# Tuning a Two-Helix Binder Against an Acidic, Leucine-Lined Carrier Domain

## How the starting design sits

The target is a carrier domain-containing protein from Actinomadura. Carrier domains ferry chemical intermediates on a flexible arm attached to a conserved serine.

Target sequence: MVTRAEFYARTRAYLADARERADVAEIGERDHLLALGIVDSLRMVELIAFAEDCLGVEIRAEEHDPEVFSRLATIYDVFGAESSGGGAP

The binder is a small protein of 92 residues.

Starting binder sequence: PSRAELLRRELAAREAERRARRSQPRLLALLRRLFMEEVQEILAAGSGDVERQIEELTRDYEGHRERLPRMFPERIARNQRNAEEARRRRLA

Every structure and every outcome described here is computed from modelled complexes, not measured at the bench.

The starting design lays two helices against the target. On binder helix 1, Leu27, Leu30 and Leu31 pack on target Val45; Leu27 also reaches Ala49, and Leu31 also reaches Leu42. Further along the same helix, binder Ser23 hydrogen-bonds to target Glu52, and binder Arg26 forms salt bridges with target Glu52 and Glu58.

Binder helix 2 mixes charge and grease. His64 and Arg67 both engage target Glu46, Met71 packs among Tyr14, Glu46, Ala49 and Phe50, and Arg75 pairs with Asp53. One spot looks awkward: binder Asp60 lies close to target Asp40, which carries the same charge.

Each mutant below is built on the working design, meaning the best version so far, and is compared with it.

## The greasy seam at Leu42 and Val45

The first mutant carries two mutations, serine in place of Leu31 and proline in place of Leu68. Its modelled interaction gets much weaker, so the working design stays as it is. Before the change, binder Leu31 packs on target Leu42 and Val45, while binder Leu68 packs on Val45 and Glu46. Afterwards the model finds no placement it can trust, so there are no new contacts to read. A likely reason is that serine is too small and polar to replace leucine here and proline disrupts helices, though the pair can't be separated.

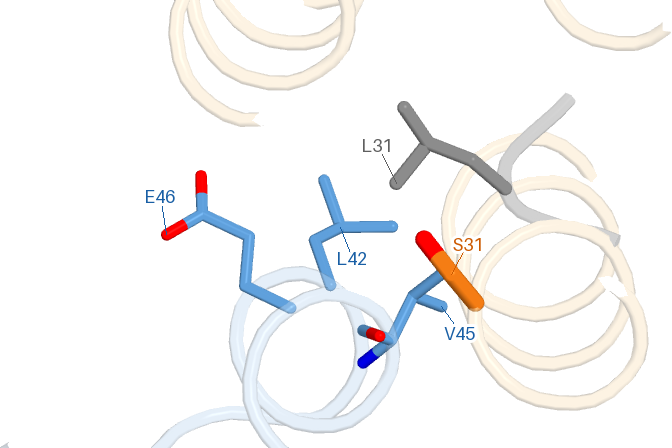
Serine in place of binder Leu31, laid onto the earlier pose near target Leu42, Val45 and Glu46, with the old side chain gray, the new one orange and the target's residues blue. The close-ups each come from a single predicted structure, whose polar contacts are dashed; some don't hold up in repeat predictions, and the text doesn't count them.

The next mutant has a single mutation, lysine in place of Leu27. It is expected to be a stronger binder, and Lys27 joins the working design. Leu27 offered only packing, on target Val45 and Ala49. Lys27 still packs, now on Val45 and Ile48, and adds a salt bridge with Glu52 and a side-chain hydrogen bond to the backbone of Ile59. Binder Arg26 gives up its own links to Glu52 and Ile59, while binder Arg22 gains a salt bridge with Glu58. The gain probably reflects a long, positive side chain that can be greasy along its length and charged at its tip, beside an acidic residue.

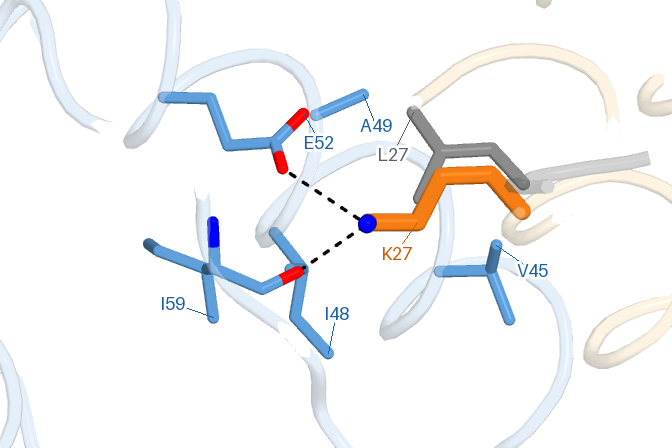
Lysine in place of binder Leu27, shown with target Val45, Ile48, Ala49, Glu52 and Ile59.

Next comes histidine in place of Leu30. The modelled interaction gets weaker, and Leu30 stays. Both side chains pack on target Val45, so the contacts alone don't account for the drop. Histidine is more polar than leucine, which may suit a greasy neighbour less well.

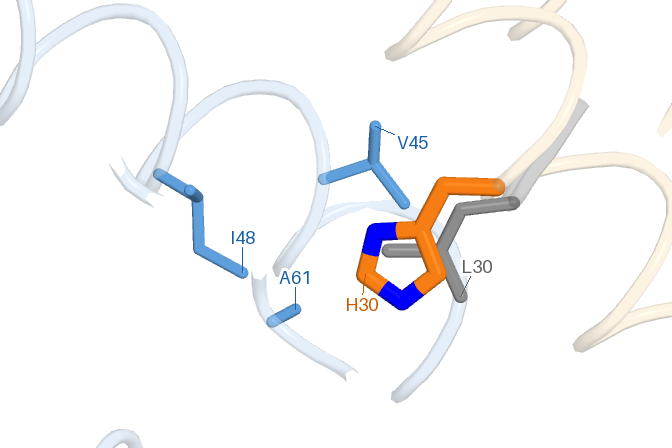
Histidine in place of binder Leu30, shown with target Val45, Ile48 and Ala61.

Another mutant pairs asparagine in place of Leu31 with isoleucine in place of Phe35. It is expected to be a much weaker binder, and neither mutation is kept. Leu31 has the packing on target Leu42 and Val45 to lose, whereas Phe35 makes only slight contact with Leu42. The modelled complex is too uncertain to show what replaces them. The polar asparagine may be the greater burden, but this mutant can't prove it.

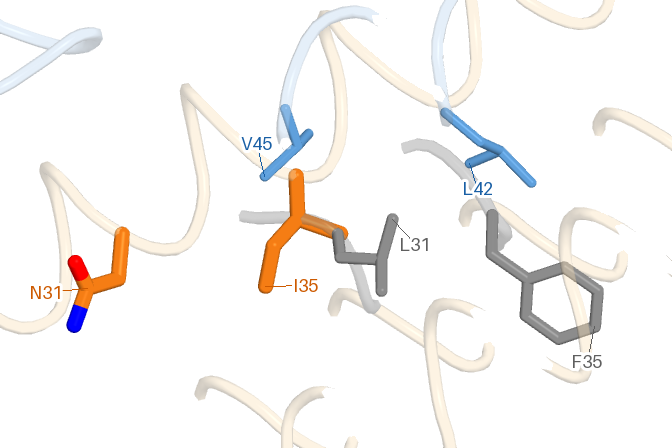
Asparagine in place of binder Leu31 and isoleucine in place of Phe35, laid onto the earlier pose near target Leu42 and Val45.

Methionine in place of Leu30 and asparagine in place of Leu68 are then combined. The modelled interaction gets much weaker, and the working design is unchanged. In that design Leu30 packs on target Val45 and Leu68 on Glu46; with both replaced, the binder has no dependable pose. Methionine is still greasy, so the polar asparagine is the more obvious suspect, but the two effects remain tangled.

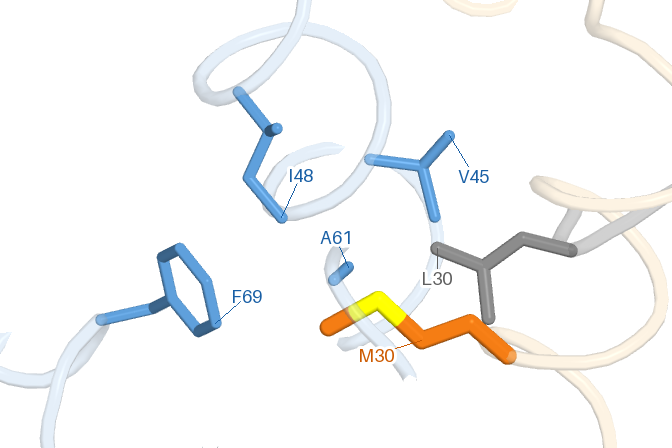
Methionine in place of binder Leu30, shown with target Val45, Ile48, Ala61 and Phe69.

## Around Ser41, Leu42 and Arg43

This region opens with a mutant carrying threonine in place of Leu31 and phenylalanine in place of His64. It is expected to be a much weaker binder, and both original residues stay. Leu31 packs on target Leu42 and Val45. His64 packs on Leu42, Arg43 and Glu46 and also hydrogen-bonds to Glu46. No reliable pose emerges for the mutant. Phenylalanine's side chain can't make that hydrogen bond, and threonine is smaller than leucine, so either mutation could contribute.

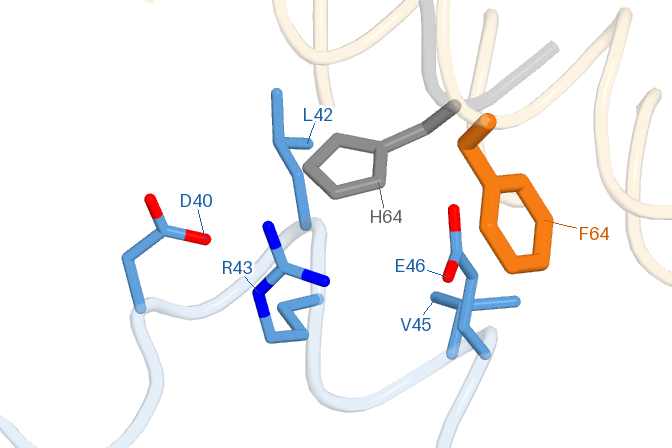
Phenylalanine in place of binder His64, laid onto the earlier pose near target Asp40, Leu42, Arg43, Val45 and Glu46.

Leucine in place of Tyr61 is tested alone. The modelled interaction gets weaker, and the tyrosine is retained. Its direct contact hardly explains this, since both residues only graze target Leu42. Elsewhere, the salt bridge between binder Arg22 and target Glu58 disappears, and that lost charge pairing may be part of the cost.

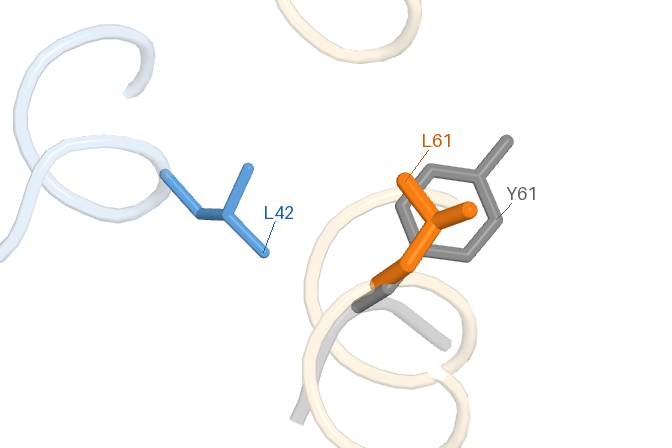
Leucine in place of binder Tyr61, shown beside target Leu42.

The following mutant combines alanine in place of Leu34 with tyrosine in place of Arg75. It is expected to be a weaker binder, and the working design carries on without either mutation. Leu34 lightly touches target Ser41, Leu42 and Val45, and Ala34 packs on Ser41 alone. Arg75 packs on Asp53 and forms a salt bridge with it, while Tyr75 has no lasting contact. Losing a positive charge beside an acidic residue is a plausible cause, though the smaller residue at position 34 may matter too.

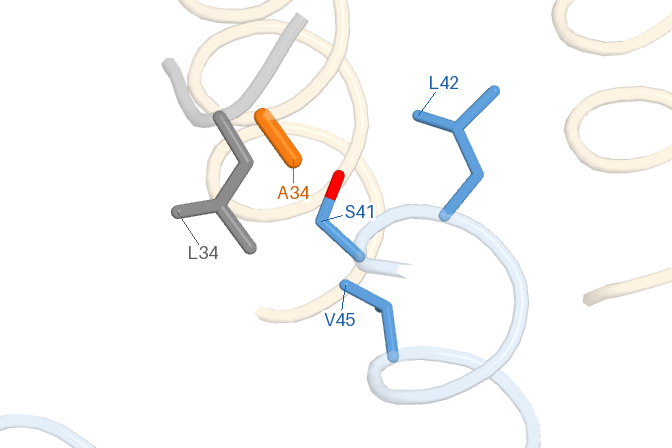
Alanine in place of binder Leu34, shown with target Ser41, Leu42 and Val45.

Two further mutations arrive together, leucine in place of Glu38 and glutamate in place of Pro69. The modelled interaction gets stronger, and both enter the working design. Glu38 hydrogen-bonds to target Ser41; Leu38 packs on Leu42 instead. Position 69 has no steady contact with the target before or after. Other binder residues shift as well: Arg75 gains a side-chain hydrogen bond to the backbone of Ala49, Arg78 gains a salt bridge with Asp53, and Met71 loses its packing on Glu46. Greasy leucine beside target Leu42 is a sensible match, but the gain belongs to the pair.

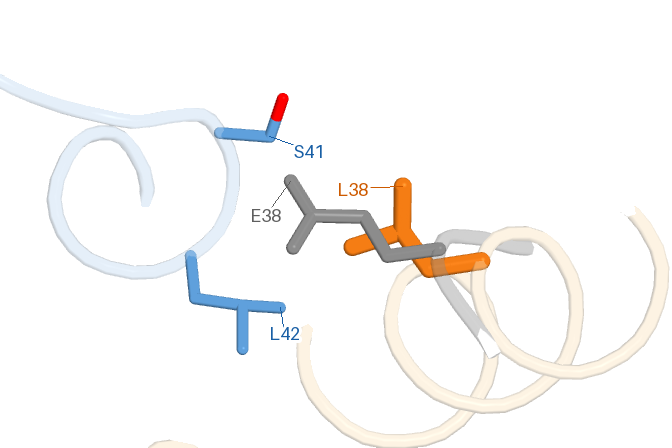
Leucine in place of binder Glu38, shown with target Ser41 and Leu42.

## From Met44 along the acidic face

Tryptophan in place of Leu34 is joined by isoleucine in place of Arg75. The modelled interaction is essentially unchanged, and the working design is left alone. Trp34 packs on target Met44 and Val45, where Leu34 made only light contacts. Ile75 still packs on Asp53 but loses the salt bridge there and the hydrogen bond to the backbone of Ala49. The larger aromatic surface may offset the lost charge pairing.

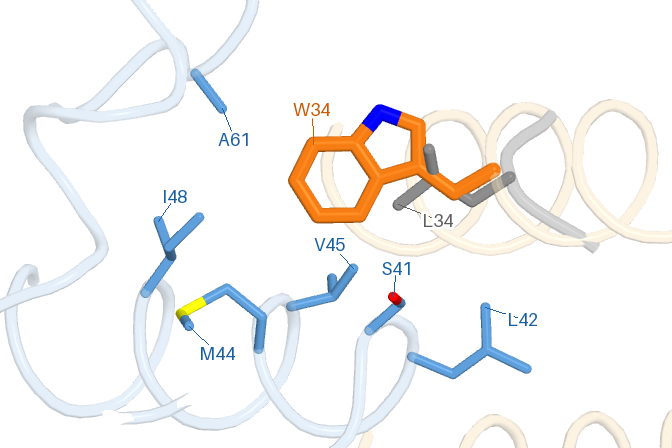
Tryptophan in place of binder Leu34, shown with target Ser41, Leu42, Met44, Val45, Ile48 and Ala61.

Leucine in place of His64 and tryptophan in place of Arg67 make up another mutant. It is expected to be a much weaker binder, and neither is adopted. Both original residues serve target Glu46: His64 by packing and a hydrogen bond, Arg67 by packing and a salt bridge. The mutant has no trustworthy pose. Together the mutations remove both polar partners of an acidic residue, which probably hurts.

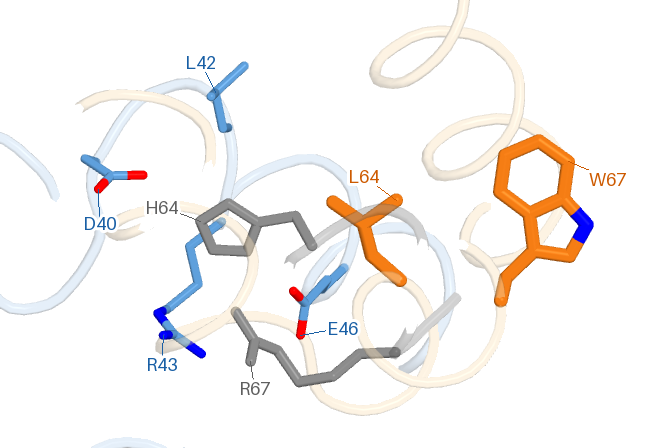
Leucine in place of binder His64 and tryptophan in place of Arg67, laid onto the earlier pose near target Asp40, Leu42, Arg43 and Glu46.

Tyrosine in place of Phe35 is a lone mutation. The modelled interaction stays about level, and phenylalanine remains. Each residue just brushes target Leu42. The two are similar in size and both aromatic, so a small effect is unsurprising.

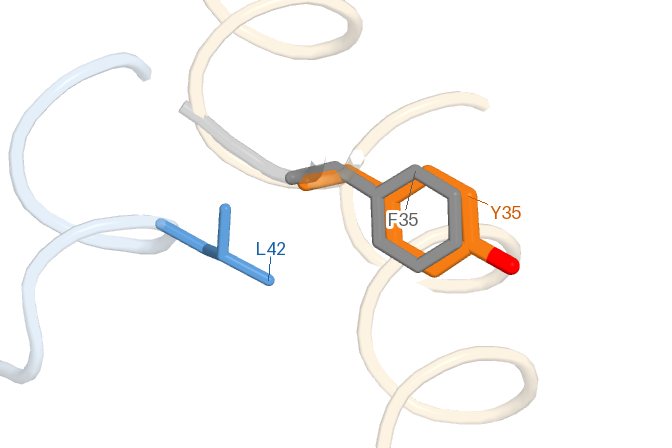
Tyrosine in place of binder Phe35, shown beside target Leu42.

Next, proline takes the place of Lys27 and lysine the place of Arg67. The modelled interaction gets much weaker, and the working design keeps its residues. Lys27 packs on target Val45 and Ala49, pairs with Glu52 and hydrogen-bonds to the backbone of Ile59; Arg67 packs on and pairs with Glu46. The altered complex can't be placed with confidence. Proline removes the charge at position 27 and fits poorly within a helix, a likely problem, although the partner mutation clouds the reading.

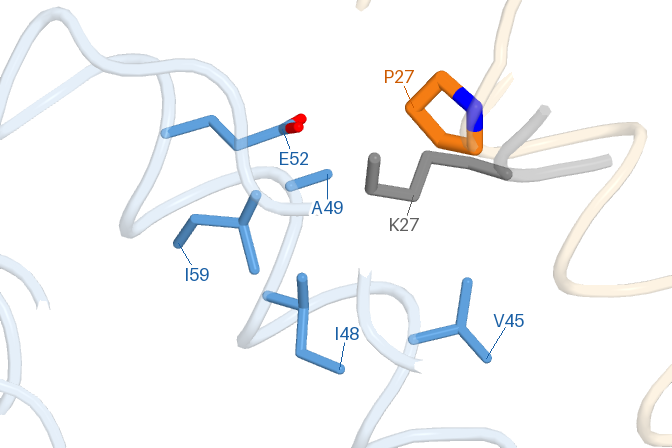
Proline in place of binder Lys27, shown with target Val45, Ile48, Ala49, Glu52 and Ile59.

A further mutant has arginine in place of Leu34 and isoleucine in place of Leu57. Its predicted strength is about the same, and neither mutation is taken up. Arg34 makes light contacts with target Ser41, Leu42, Met44, Val45 and Ala61, a slightly wider spread than Leu34 has. Position 57 only skims Leu42 with either residue. With such loose contacts throughout, little change is reasonable.

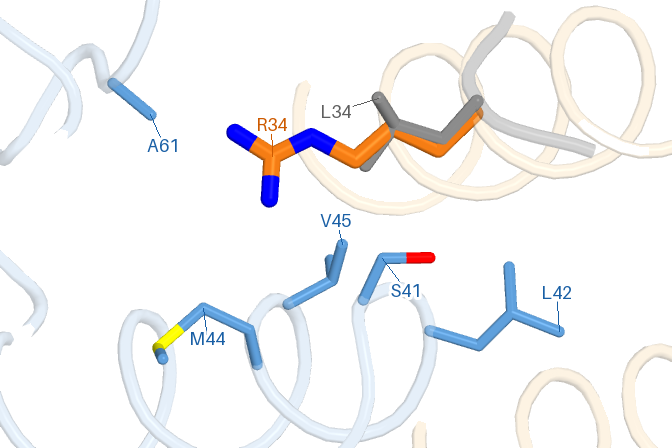
Arginine in place of binder Leu34, shown with target Ser41, Leu42, Met44, Val45 and Ala61.

Lysine in place of Arg67 returns, this time with histidine in place of Arg75. The modelled interaction is roughly unchanged, and both arginines stay. Lys67 keeps the packing and the salt bridge with target Glu46. His75 still packs on Asp53 but loses the salt bridge there and the hydrogen bond to the backbone of Ala49. Lysine preserves the positive charge at position 67, which may explain why that contact survives.

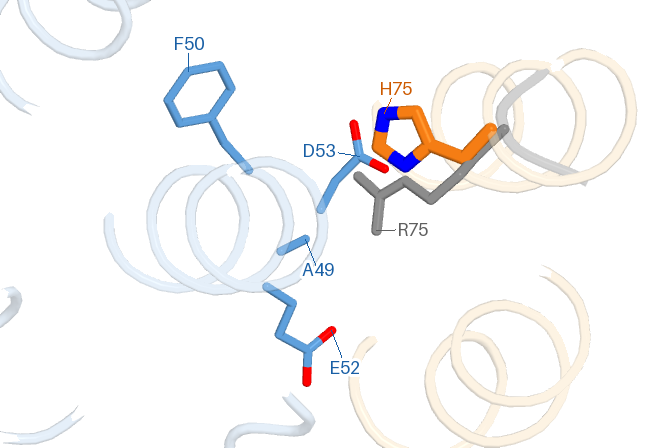
Histidine in place of binder Arg75, shown with target Ala49, Phe50, Glu52 and Asp53.

## Arg43, Glu46 and the Glu58 loop

Arginine in place of His64 comes with alanine in place of Pro73. It is expected to be a stronger binder, and both mutations pass into the working design. Arg64 keeps the packing on target Leu42, Arg43 and Glu46, and a salt bridge with Glu46 replaces the hydrogen bond. It also sits near Arg43, a like charge. Position 73 has no steady target contact either way. Nearby, binder Asp60 gains a salt bridge with Arg43, while Arg75 loses its salt bridge with Asp53. The stronger charge pairing at Glu46 may drive the gain, though alanine's share is unknown.

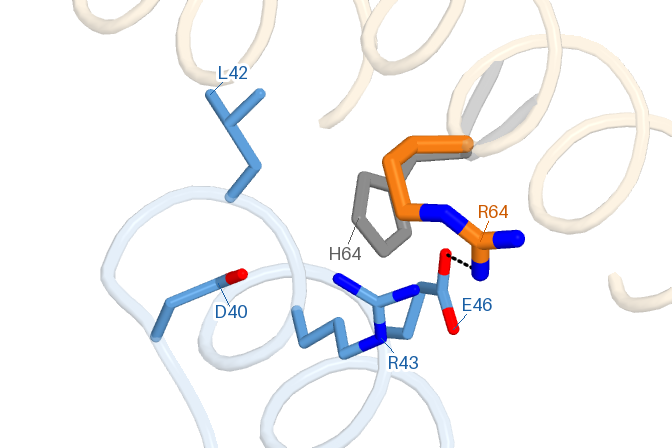
Arginine in place of binder His64, shown with target Asp40, Leu42, Arg43 and Glu46.

Glutamate in place of Lys27 is combined with phenylalanine in place of Leu38. The modelled interaction gets weaker, and the working design holds on to Lys27 and Leu38. Glu27 packs on target Ala49 but now lies near Glu52, a like charge, where Lys27 formed a salt bridge. Phe38 packs on Ser41 rather than Leu42. Binder Asp60 also loses its salt bridge with Arg43. Acid facing acid is the clearest drawback, but Phe38 may add to it.

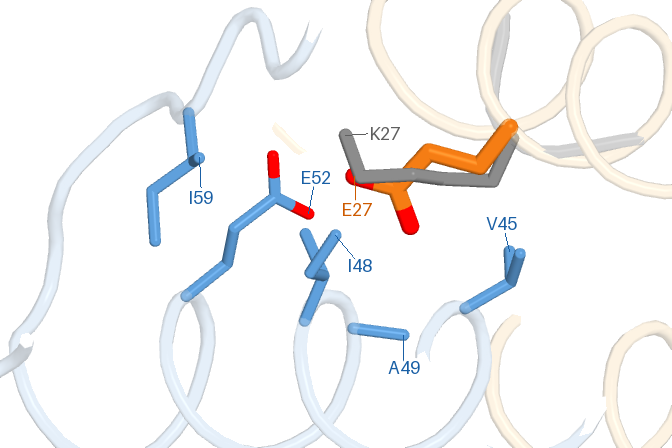
Glutamate in place of binder Lys27, shown with target Val45, Ile48, Ala49, Glu52 and Ile59.

Glutamine in place of Arg26 is paired with lysine in place of Leu34. The modelled interaction is about as strong as before, and neither mutation is carried forward. Arg26 forms a salt bridge with target Glu58 and packs on Arg60, a like charge. Gln26 hydrogen-bonds to Glu58 instead. Lys34 grazes the same three residues as Leu34: Ser41, Leu42 and Val45. Trading the salt bridge for a hydrogen bond while easing the crowding of positive charge may roughly balance out.

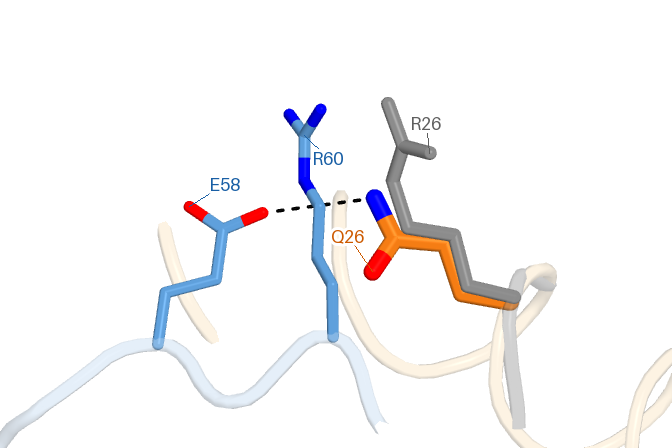
Glutamine in place of binder Arg26, shown with target Glu58 and Arg60.

## The assembled interface

The best design overall is therefore the one with lysine at position 27, leucine at 38, arginine at 64, glutamate at 69 and alanine at 73. It is predicted to bind far more strongly than the starting design.

Final binder sequence: PSRAELLRRELAAREAERRARRSQPRKLALLRRLFMELVQEILAAGSGDVERQIEELTRDYEGRRERLERMFAERIARNQRNAEEARRRRLA

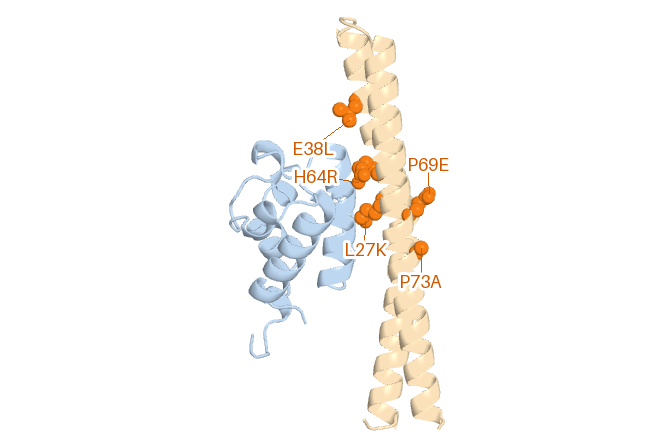
The whole final complex, with the target in pale blue, the binder in pale orange, and the side chains that differ from the start as orange spheres.

## What this target wants from a binder

The predictions favor a greasy core with positive charge around it. At the core, binder Leu30 and Leu31 face target Val45, and Leu31 also covers Leu42. Leucine looks best at both positions. Histidine at 30 is predicted to weaken binding on its own. Serine, asparagine and threonine at 31 all appear in much weaker mutants, though never alone. Leu68 also seems worth keeping, with the same caution about combined mutations. Leucine at 38, against Leu42, belongs to a favorable pair.

Around that core, the target's acidic residues favor positive partners. Lysine at 27, facing Glu52, has the clearest support because it was tested alone. Arginine at 64 suits Glu46, again as part of a pair, while phenylalanine and leucine there occur only in much weaker mutants. Position 67 appears to accept arginine or lysine, both of which pair with Glu46.

Some positions look more forgiving. Position 34 takes tryptophan, arginine or lysine with little predicted change, and position 35 accepts tyrosine. Glutamine at 26, and isoleucine or histidine at 75, also appear in mutants that hold level, though always beside another mutation. Tyr61 is better left alone, even if its contacts don't show why.

The things to avoid are small or polar residues against Leu42 and Val45, negative charge facing Glu52, proline within the contacting helices, and the loss of both polar partners of Glu46 at once. Except for histidine at 30, these warnings rest on combined mutations, so they are best treated as strong hints rather than settled rules.